The target is large ribosomal subunit protein uL22.

Target sequence: MRYSAEKNPEKSARAYGREFHCSPKHSQNIMRAIKGMKISDAKQLLEDVIALKRPIPFKTHLTSVSHRKGMGPGAYPQKASRYVLEVLKNAENNAEYKGLDTENMVITHASAYKGRIIKGMMPRAQGRSTPKNEHTTNMEIIVEEKE

Starting binder sequence: QNLSLAEIEREIRELEAIRQRVHNESMRAVDRVFIDQLYDDEADLRADEAIYRRTMAAMEALNARIDELERMRAQ

Computed backbone of the complex, before any changes:
């Protein structure tokens, strides 16, 4: 698989996550928020979001919201944040395995995209069933040593 | 006025439960307002924005009260 953001492969590490049961749109907002952060800062942000202590900015197309100054509206995407944190920790572990200095690494690539829709049915009486579709999200994080 | 440690911990748990319910309502509004994005009627958009603003204000107030109680517990 090709990484468009990787510049120094010996000073970088990556991790993937496939078919996580969470919103792709929530995940994309999280990825936008953590890109460029130090690993430690991103981990703290994600933990705070999961604990409902700090919101993440969400992109909006609404005209009435676009007249605000400063940070746009926020939200607390708990479930997606748990999965992003897992992928980030895996990228950090891979960096440690390579002997990189994780205290000086930043997130240079963070992406989330729609995975498979897991189609399912909820059983009901008399052989009937109702749809129970679950959206999944695939994730990729690359971290690189700075200096 | 003079809360015991057990009373502080109980109130934190009760507020955390309320926070979770407010959060769940907030996320439904967030999905409609910021992600789905199109409304046929501006009044429906404004109603959902009001739900979002109310729930975010409630989250902030709950967090402030919980933080205050956590500081009291730590004394």
């Amino acid at each position: 698989m090709r990484y468009s953001a990787e510049k120094n492969p010996e000073k970088s590490a990556r991790a993937y996550g496939r078919e996580f049961h969470c919103s792709p749109k929530h995940s994309q907002n999280i990825m936008r928020a953590i890109k460029g952060m130090k690993i430690s800062d991103a981990k703290q942000l994600l933990e705070d979001v999961i604990a409902l202590k700090r919101p993440i900015p969400f992109k909006t197309h609404l005209t009435s919201v676009s007249h605000r100054k400063g940070m746009g509206p926020g939200a607390y995407p708990q479930k997606a944040s748990r999965y992003v944190l897992e992928v980030l920790k895996n990228a950090e572990n891979n960096a440690e395995y390579k002997g990189l200095d994780t205290e000086n690494m930043v997130i240079t690539h963070a992406s989330a995209y729609k995975g498979r829709i897991i189609k399912g049915m909820m059983p009901r009486a008399q052989g009937r069933s109702t749809p129970k579709n679950e959206h999944t999200t695939n994730m990729e994080i690359i971290v690189e040593e700075k200096e | 006025q003079n809360l015991s440690l057990a009373e502080i911990e109980r109130e934190i748990r009760e507020l955390e439960a309320i926070r979770q319910r407010v959060h769940n309502e907030s996320m439904r509004a967030v999905d409609r307002v910021f992600i789905d994005q199109l409304y046929d009627d501006e009044a429906d958009l404004r109603a959902d924005e009001a739900i979002y603003r109310r729930t975010m204000a409630a989250m902030e107030a709950l967090n402030a009260r919980i933080d205050e109680l956590e500081r009291m517990r730590a004394q």

Every structure and effect described here comes from computer modelling, not from measurement.

## Mutant 1: positions 49 and 70

True or false: E49Y+E70A would cost the binder some of its binding to the target.

Prediction: False; binding is retained. Both mutations lie in the binder's second helix. Glu49 only grazes the target's Leu62 and Val65, whereas Tyr49 rests against Val65. Ala70 gives up the salt bridge from Glu70 to target Lys53. The effects may cancel, or both may be small. The starting design remains the current lead.

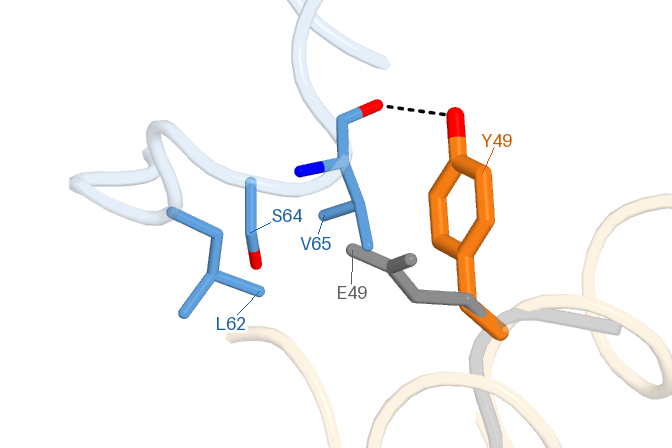
E49Y near target Leu62, Ser64 and Val65, with the old side chain gray, the new one orange and target residues blue. Throughout, dashed lines are the polar contacts of just the one model drawn; some don't hold up in repeat predictions, and the text doesn't count them.

## Mutant 2: positions 49 and 53

Should E49Q+R53Y be avoided?

Prediction: Not necessarily; the pair is neutral. Binder Arg53 sits near another positive charge, the target's Arg68, and Tyr53 replaces that encounter with packing. Gln49 merely brushes target Ser66. Removing a repulsion sounds helpful, but the contacts do not explain why nothing comes of it. Neither mutation is kept.

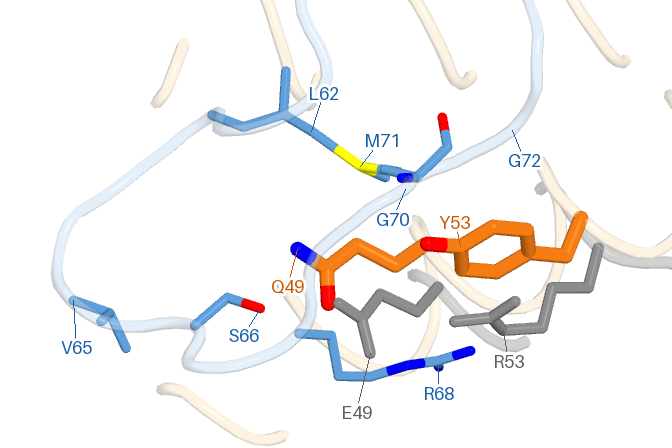
E49Q+R53Y beside target Leu62, Val65, Ser66 and Arg68.

## Mutant 3: positions 19 and 20

Say we engineer R19Q+Q20N into the binder. Gain, loss, or no real change in binding?

Prediction: A large loss. Arg19, in the binder's first helix, lies against target Leu52, close to the like charge of Lys53. Gln19 removes that charge and still meets Leu52, while Asn20 skims Leu52 much as Gln20 does. Yet the binder shifts on the target. We cannot separate the two mutations, and both are dropped.

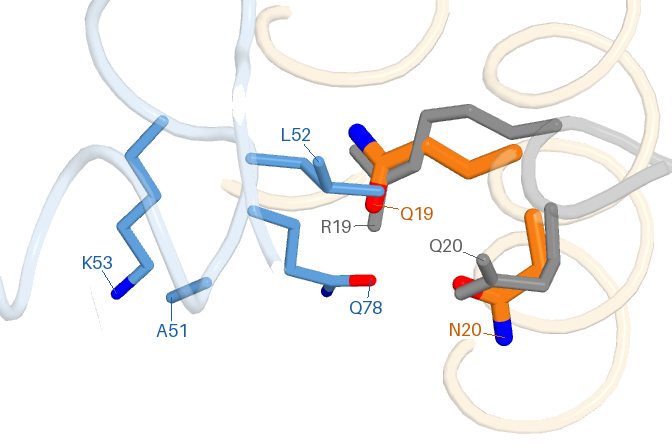
R19Q+Q20N near target Ala51, Leu52, Lys53 and Gln78.

## Mutant 4: position 26

True or false: S26M would weaken the binder's hold on the target.

Prediction: False; it gains binding. Ser26, in the first helix, has no lasting contact with the target. Methionine reaches the target's loop residues Ala75 and Tyr76, and the neighbouring binder Met27 gains contact with Ala75, Tyr76 and Pro77. A long, flexible, nonpolar side chain probably covers surface that serine leaves bare. This mutant becomes the current lead.

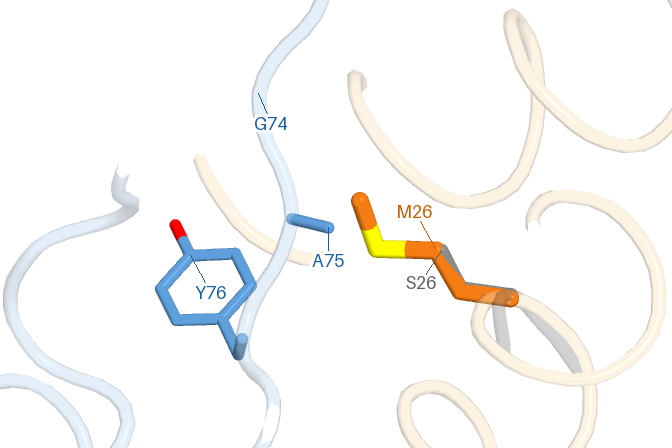
S26M beside target Gly74, Ala75 and Tyr76.

## Mutant 5: position 19

Should R19L be avoided?

Prediction: Yes, binding drops sharply. Leucine might seem a natural partner for the target's Leu52, and it removes the positive charge near Lys53. But the mutant has no reliable placement on the target, so there are no new contacts to read. Arginine apparently supplies something beyond a nonpolar surface, and it stays.

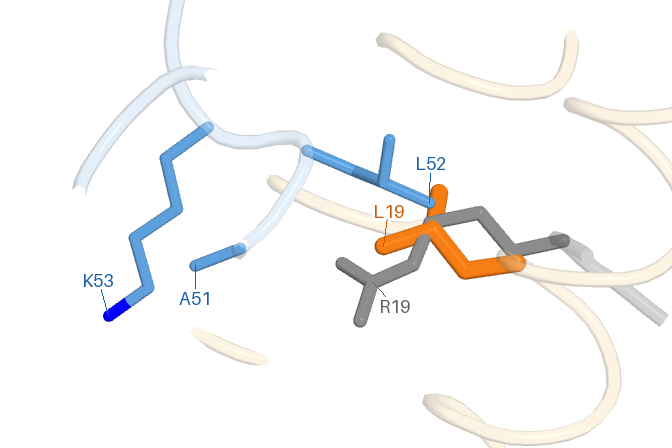
R19L with target Ala51, Leu52 and Lys53.

## Mutant 6: position 26

Suppose the binder receives M26F. Does binding rise, fall or hold?

Prediction: It falls. Phe26 meets the same target residues as Met26, Ala75 and Tyr76, so the contacts alone do not explain the loss. Perhaps a flexible chain follows this surface better than a rigid ring does. The current lead keeps methionine.

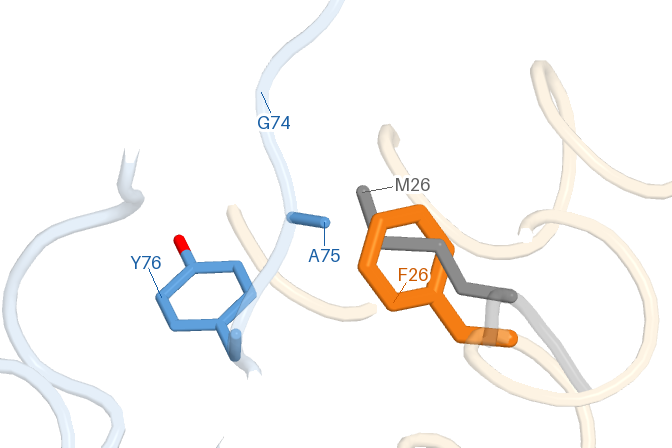
M26F beside target Gly74, Ala75 and Tyr76.

## Mutant 7: positions 30 and 50

True or false: V30F+A50E would cost the binder some affinity.

Prediction: False; binding is about the same. Val30, in the first helix, sits against the target's Phe58 and Ala75, and the larger Phe30 extends to Pro73 as well. Neither Ala50 nor Glu50 holds a contact with the target. Meanwhile, binder Met27 loses target Pro77 and binder Glu49 loses Val65, which may offset the ring's extra reach. The pair is set aside.

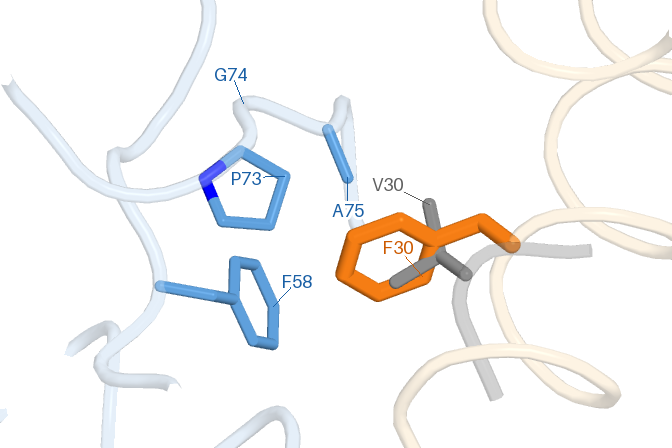
V30F among target Phe58, Pro73, Gly74 and Ala75.

## Mutant 8: positions 34 and 59

Should we steer clear of F34L+M59I?

Prediction: Not necessarily; binding hardly moves. Binder Phe34 lies against target Thr60 and Pro73. Leu34 meets Phe58 and Gly74 instead, and its backbone hydrogen-bonds to Thr60. In the second helix, Ile59 keeps Met59's contact with target Tyr76 but not with Leu52, and binder Met27 loses Ala75 and Tyr76. These nonpolar replacements seem to rearrange the packing without improving it, and neither is kept.

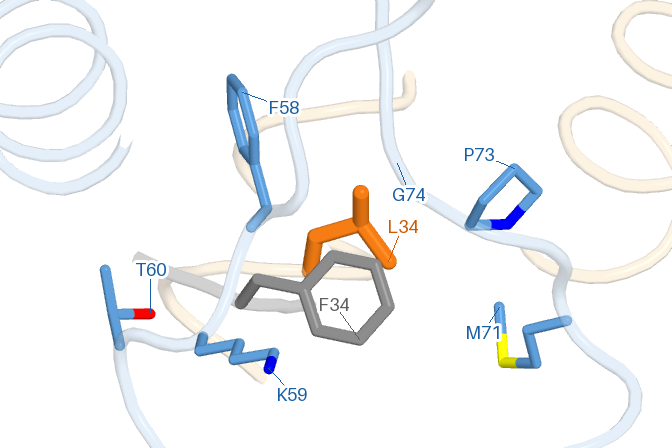
F34L near target Phe58, Thr60, Pro73 and Gly74.

## Mutant 9: position 19

Say we build R19Y into the binder. Gain, loss, or no real change?

Prediction: A large loss. Tyrosine offers a broad ring and a hydroxyl where arginine lies against the target's Leu52, but the mutant finds no trustworthy binding position. Size and a polar tip are apparently not enough to stand in for arginine, which stays.

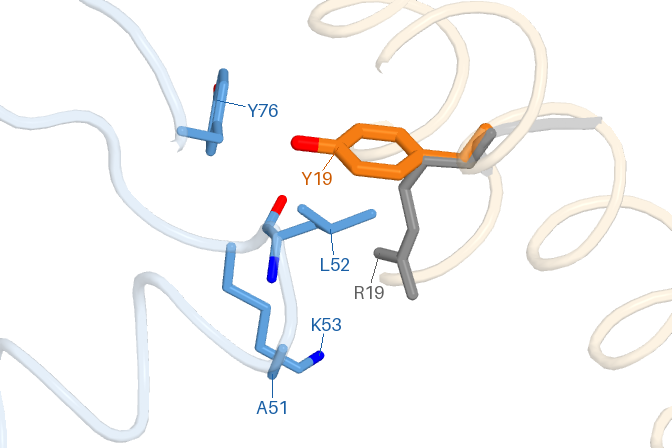
R19Y, laid onto the earlier design's pose, with target Ala51, Leu52, Lys53 and Tyr76.

## Mutant 10: positions 33 and 35

True or false: V33E+I35W would reduce binding to the target.

Prediction: True, and by a lot. Binder Val33 only skims target Leu62, whereas Glu33 meets Thr60 and His61 and hydrogen-bonds to the His61 backbone. Trp35 loses Ile35's contact with target Lys25. The binder shifts: its Glu49 and Tyr52 pick up Leu62, but Val30 leaves Ala75 and Phe34 leaves Thr60. The new contacts seem a poor trade for the old, though either mutation could be responsible. Both are dropped.

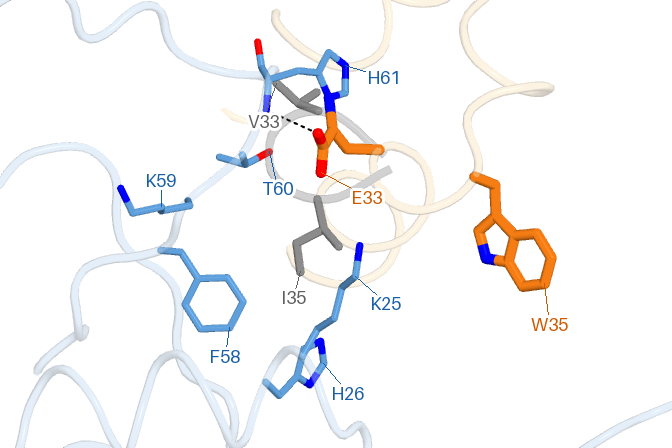
V33E+I35W near target Lys25, Thr60 and His61.

## Mutant 11: position 44

Is D44E a mutation to avoid?

Prediction: Not necessarily; it is neutral. Neither Asp44 nor Glu44, in the binder's second helix, engages the target in any sustained way. Lengthening the side chain while keeping its charge presumably gives the interface nothing to respond to. The current lead is unchanged.

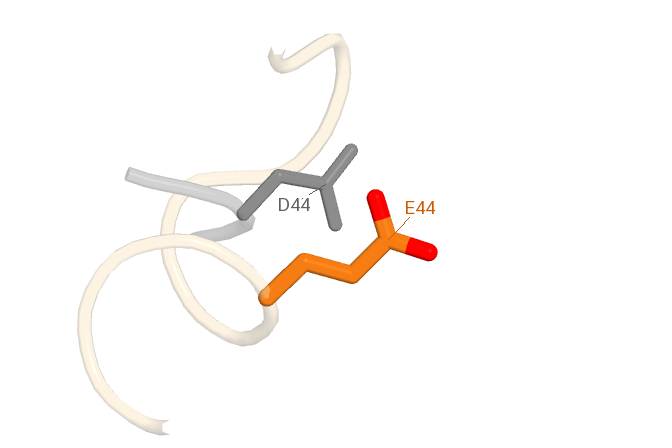
D44E, with no target residue close enough to be drawn.

## Mutant 12: positions 30 and 60

Imagine V30A+E60P in the binder. Is binding stronger, weaker or much the same?

Prediction: Far weaker. Ala30 loses the contacts Val30 makes with target Phe58 and Ala75, although binder Met27 picks up Phe58. Pro60 removes Glu60's salt bridge to target Arg68, and the bridge from binder Glu70 to Lys53 also goes. Proline cannot donate a backbone hydrogen bond, so it may distort the second helix too. Either mutation could do the damage, and neither is kept.

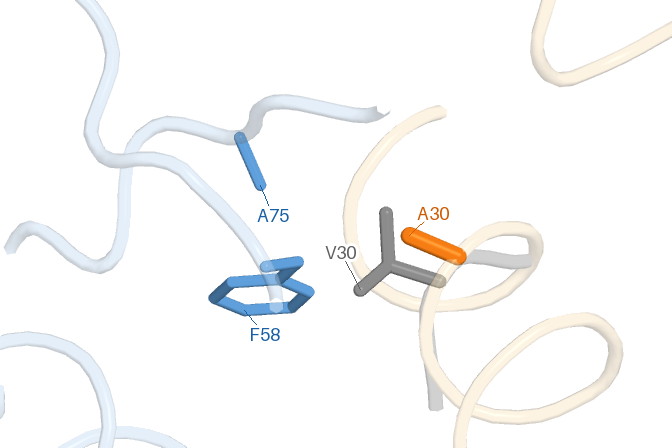
V30A with target Phe58 and Ala75.

## Mutant 13: position 70

True or false: E70W would cost the binder some of its grip.

Prediction: True, binding is lost. Trp70 gives up the salt bridge to target Lys53 and finds no replacement, while binder Met27 loses Pro77. Recall, though, that E49Y+E70A removes the same bridge with no net penalty. Either Tyr49 compensates there, or the bulky tryptophan carries a cost of its own. Glu70 stays.

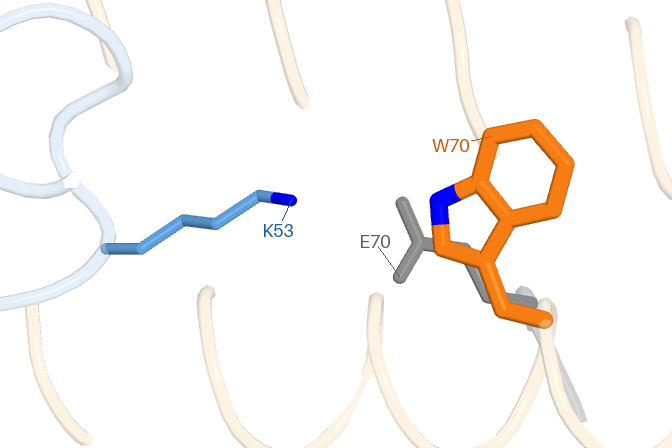
E70W with target Lys53.

## Mutant 14: positions 23 and 30

Should H23G+V30F be avoided?

Prediction: No, it boosts binding. Binder His23 meets the target's Leu52, Tyr76 and Gln78 and hydrogen-bonds to the Tyr76 backbone, and glycine surrenders all of that. Phe30 again adds Pro73 to Phe58 and Ala75. Elsewhere, binder Gln20 settles against Leu52 and Met56 reaches Gly74, while Met27 loses Pro77 and Arg19 is no longer close to Lys53.

Removing histidine may let the helix seat differently, with the ring filling space further along. But V30F is neutral alongside A50E and neither mutation is tested alone, so the credit belongs to the pair. This mutant becomes the current lead.

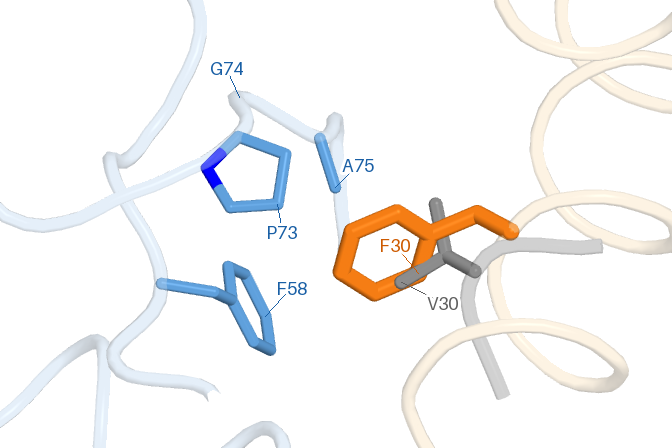
V30F among target Phe58, Pro73, Gly74 and Ala75.

## Mutant 15: position 49

Say we engineer E49W into the binder. Gain, loss, or no real change?

Prediction: No real change. In the current lead, Glu49 hydrogen-bonds to target Ser64, and tryptophan exchanges that bond for packing against Val65. Together with the tyrosine and glutamine mutants, this suggests a tolerant position. The mutation is not kept.

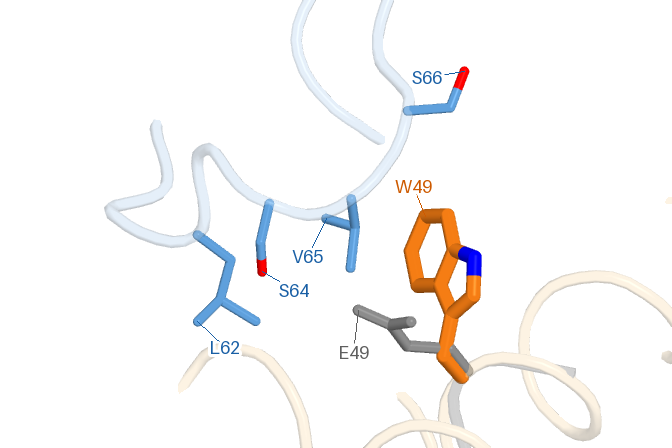
E49W near target Leu62, Ser64, Val65 and Ser66.

## Mutant 16: position 37

True or false: Q37M would take away some binding.

Prediction: True; binding declines. Gln37, in the loop between the binder's helices, makes only glancing contact with target Leu62. Met37 lies against both His61 and Leu62, but binder Phe34 loses Pro73 and Ile35 loses Lys25. The new packing seems to come at the expense of more useful contacts nearby, so Gln37 stays.

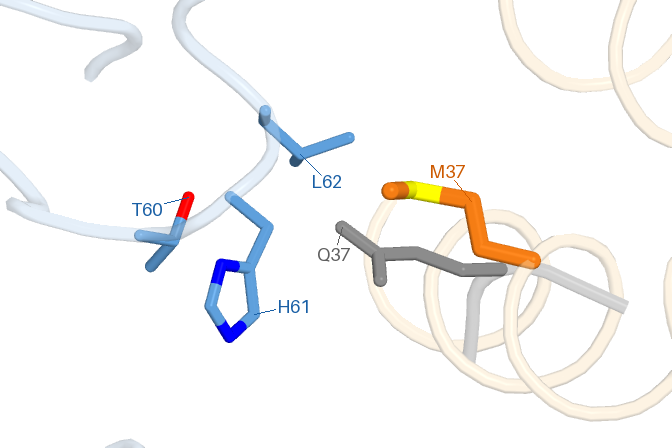
Q37M beside target Thr60, His61 and Leu62.

## Mutant 17: positions 19 and 31

Should we stay away from R19H+D31Q?

Prediction: Yes, binding falls steeply. In the current lead, Arg19 hydrogen-bonds to the backbone of target Ala51 as well as lying against Leu52, and binder Asp31 hydrogen-bonds to target His26. With both replaced, no dependable complex emerges. The earlier results at position 19 suggest that losing arginine could be enough, leaving the importance of Asp31 unresolved. Both mutations are dropped.

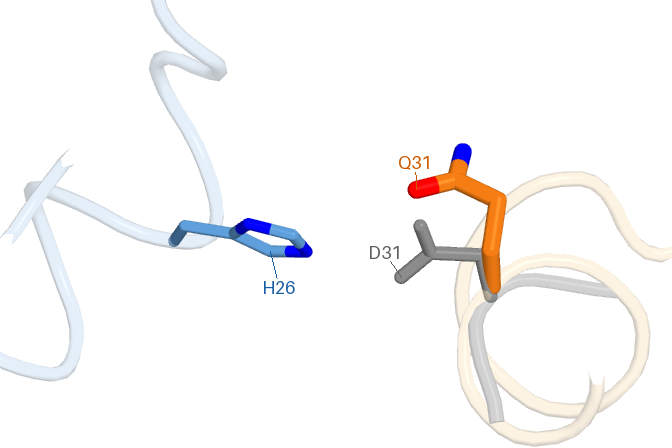
D31Q, laid onto the earlier design's pose, with target His26.

## Mutant 18: position 19

Suppose we put R19V into the binder. Does binding gain, lose or hold steady?

Prediction: It loses heavily. Val19 still touches target Leu52, but the hydrogen bond to the Ala51 backbone is gone, and binder Gln20 loses Leu52. Like the glutamine mutant, this suggests that touching Leu52 is insufficient. Arginine's combination of reach and a charged, hydrogen-bonding tip is probably what matters, and it stays.

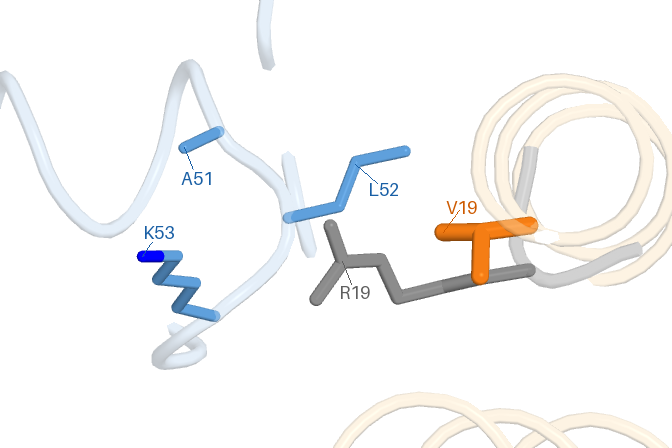
R19V with target Ala51, Leu52 and Lys53.

## What the target asks of a binder

The best design overall is mutant 14, which carries H23G+S26M+V30F and is predicted to bind far better than the starting design.

Final sequence: QNLSLAEIEREIRELEAIRQRVGNEMMRAFDRVFIDQLYDDEADLRADEAIYRRTMAAMEALNARIDELERMRAQ

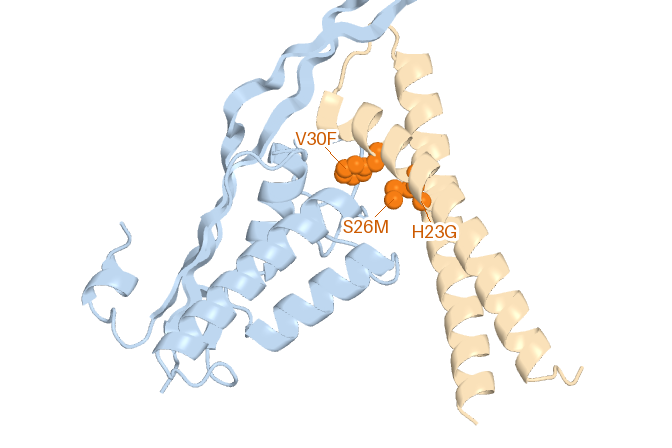
The final complex, with the target pale blue, the binder pale orange and side chains that differ from the start as orange spheres.

The predictions favor, above all, arginine at binder position 19, next to the target's Ala51 and Leu52. Every mutant that replaces it fares far worse.

They also favor nonpolar cover for the target loop from Pro73 to Tyr76. Binder position 26 prefers methionine to serine or phenylalanine, and phenylalanine at 30, which also reaches target Phe58, helps when paired with glycine at 23. Binder Met27, Phe34, Tyr52, Met56 and Met59 complete this surface, although Leu34 and Ile59 are tolerated together.

Around this patch, the modelled binder pairs Gln20 with target Gln78, Asp31 with His26, Ile35 with Lys25, Asn63 with the Leu52 backbone and Glu70 with Lys53. Their individual worth is uncertain. Binder positions 44 and 49 appear forgiving.

Besides replacing Arg19, the predictions argue against tryptophan at 70, methionine at 37, and the pairs V33E+I35W and V30A+E60P. An added contact is no guarantee of better predicted binding, especially when its neighbours lose theirs.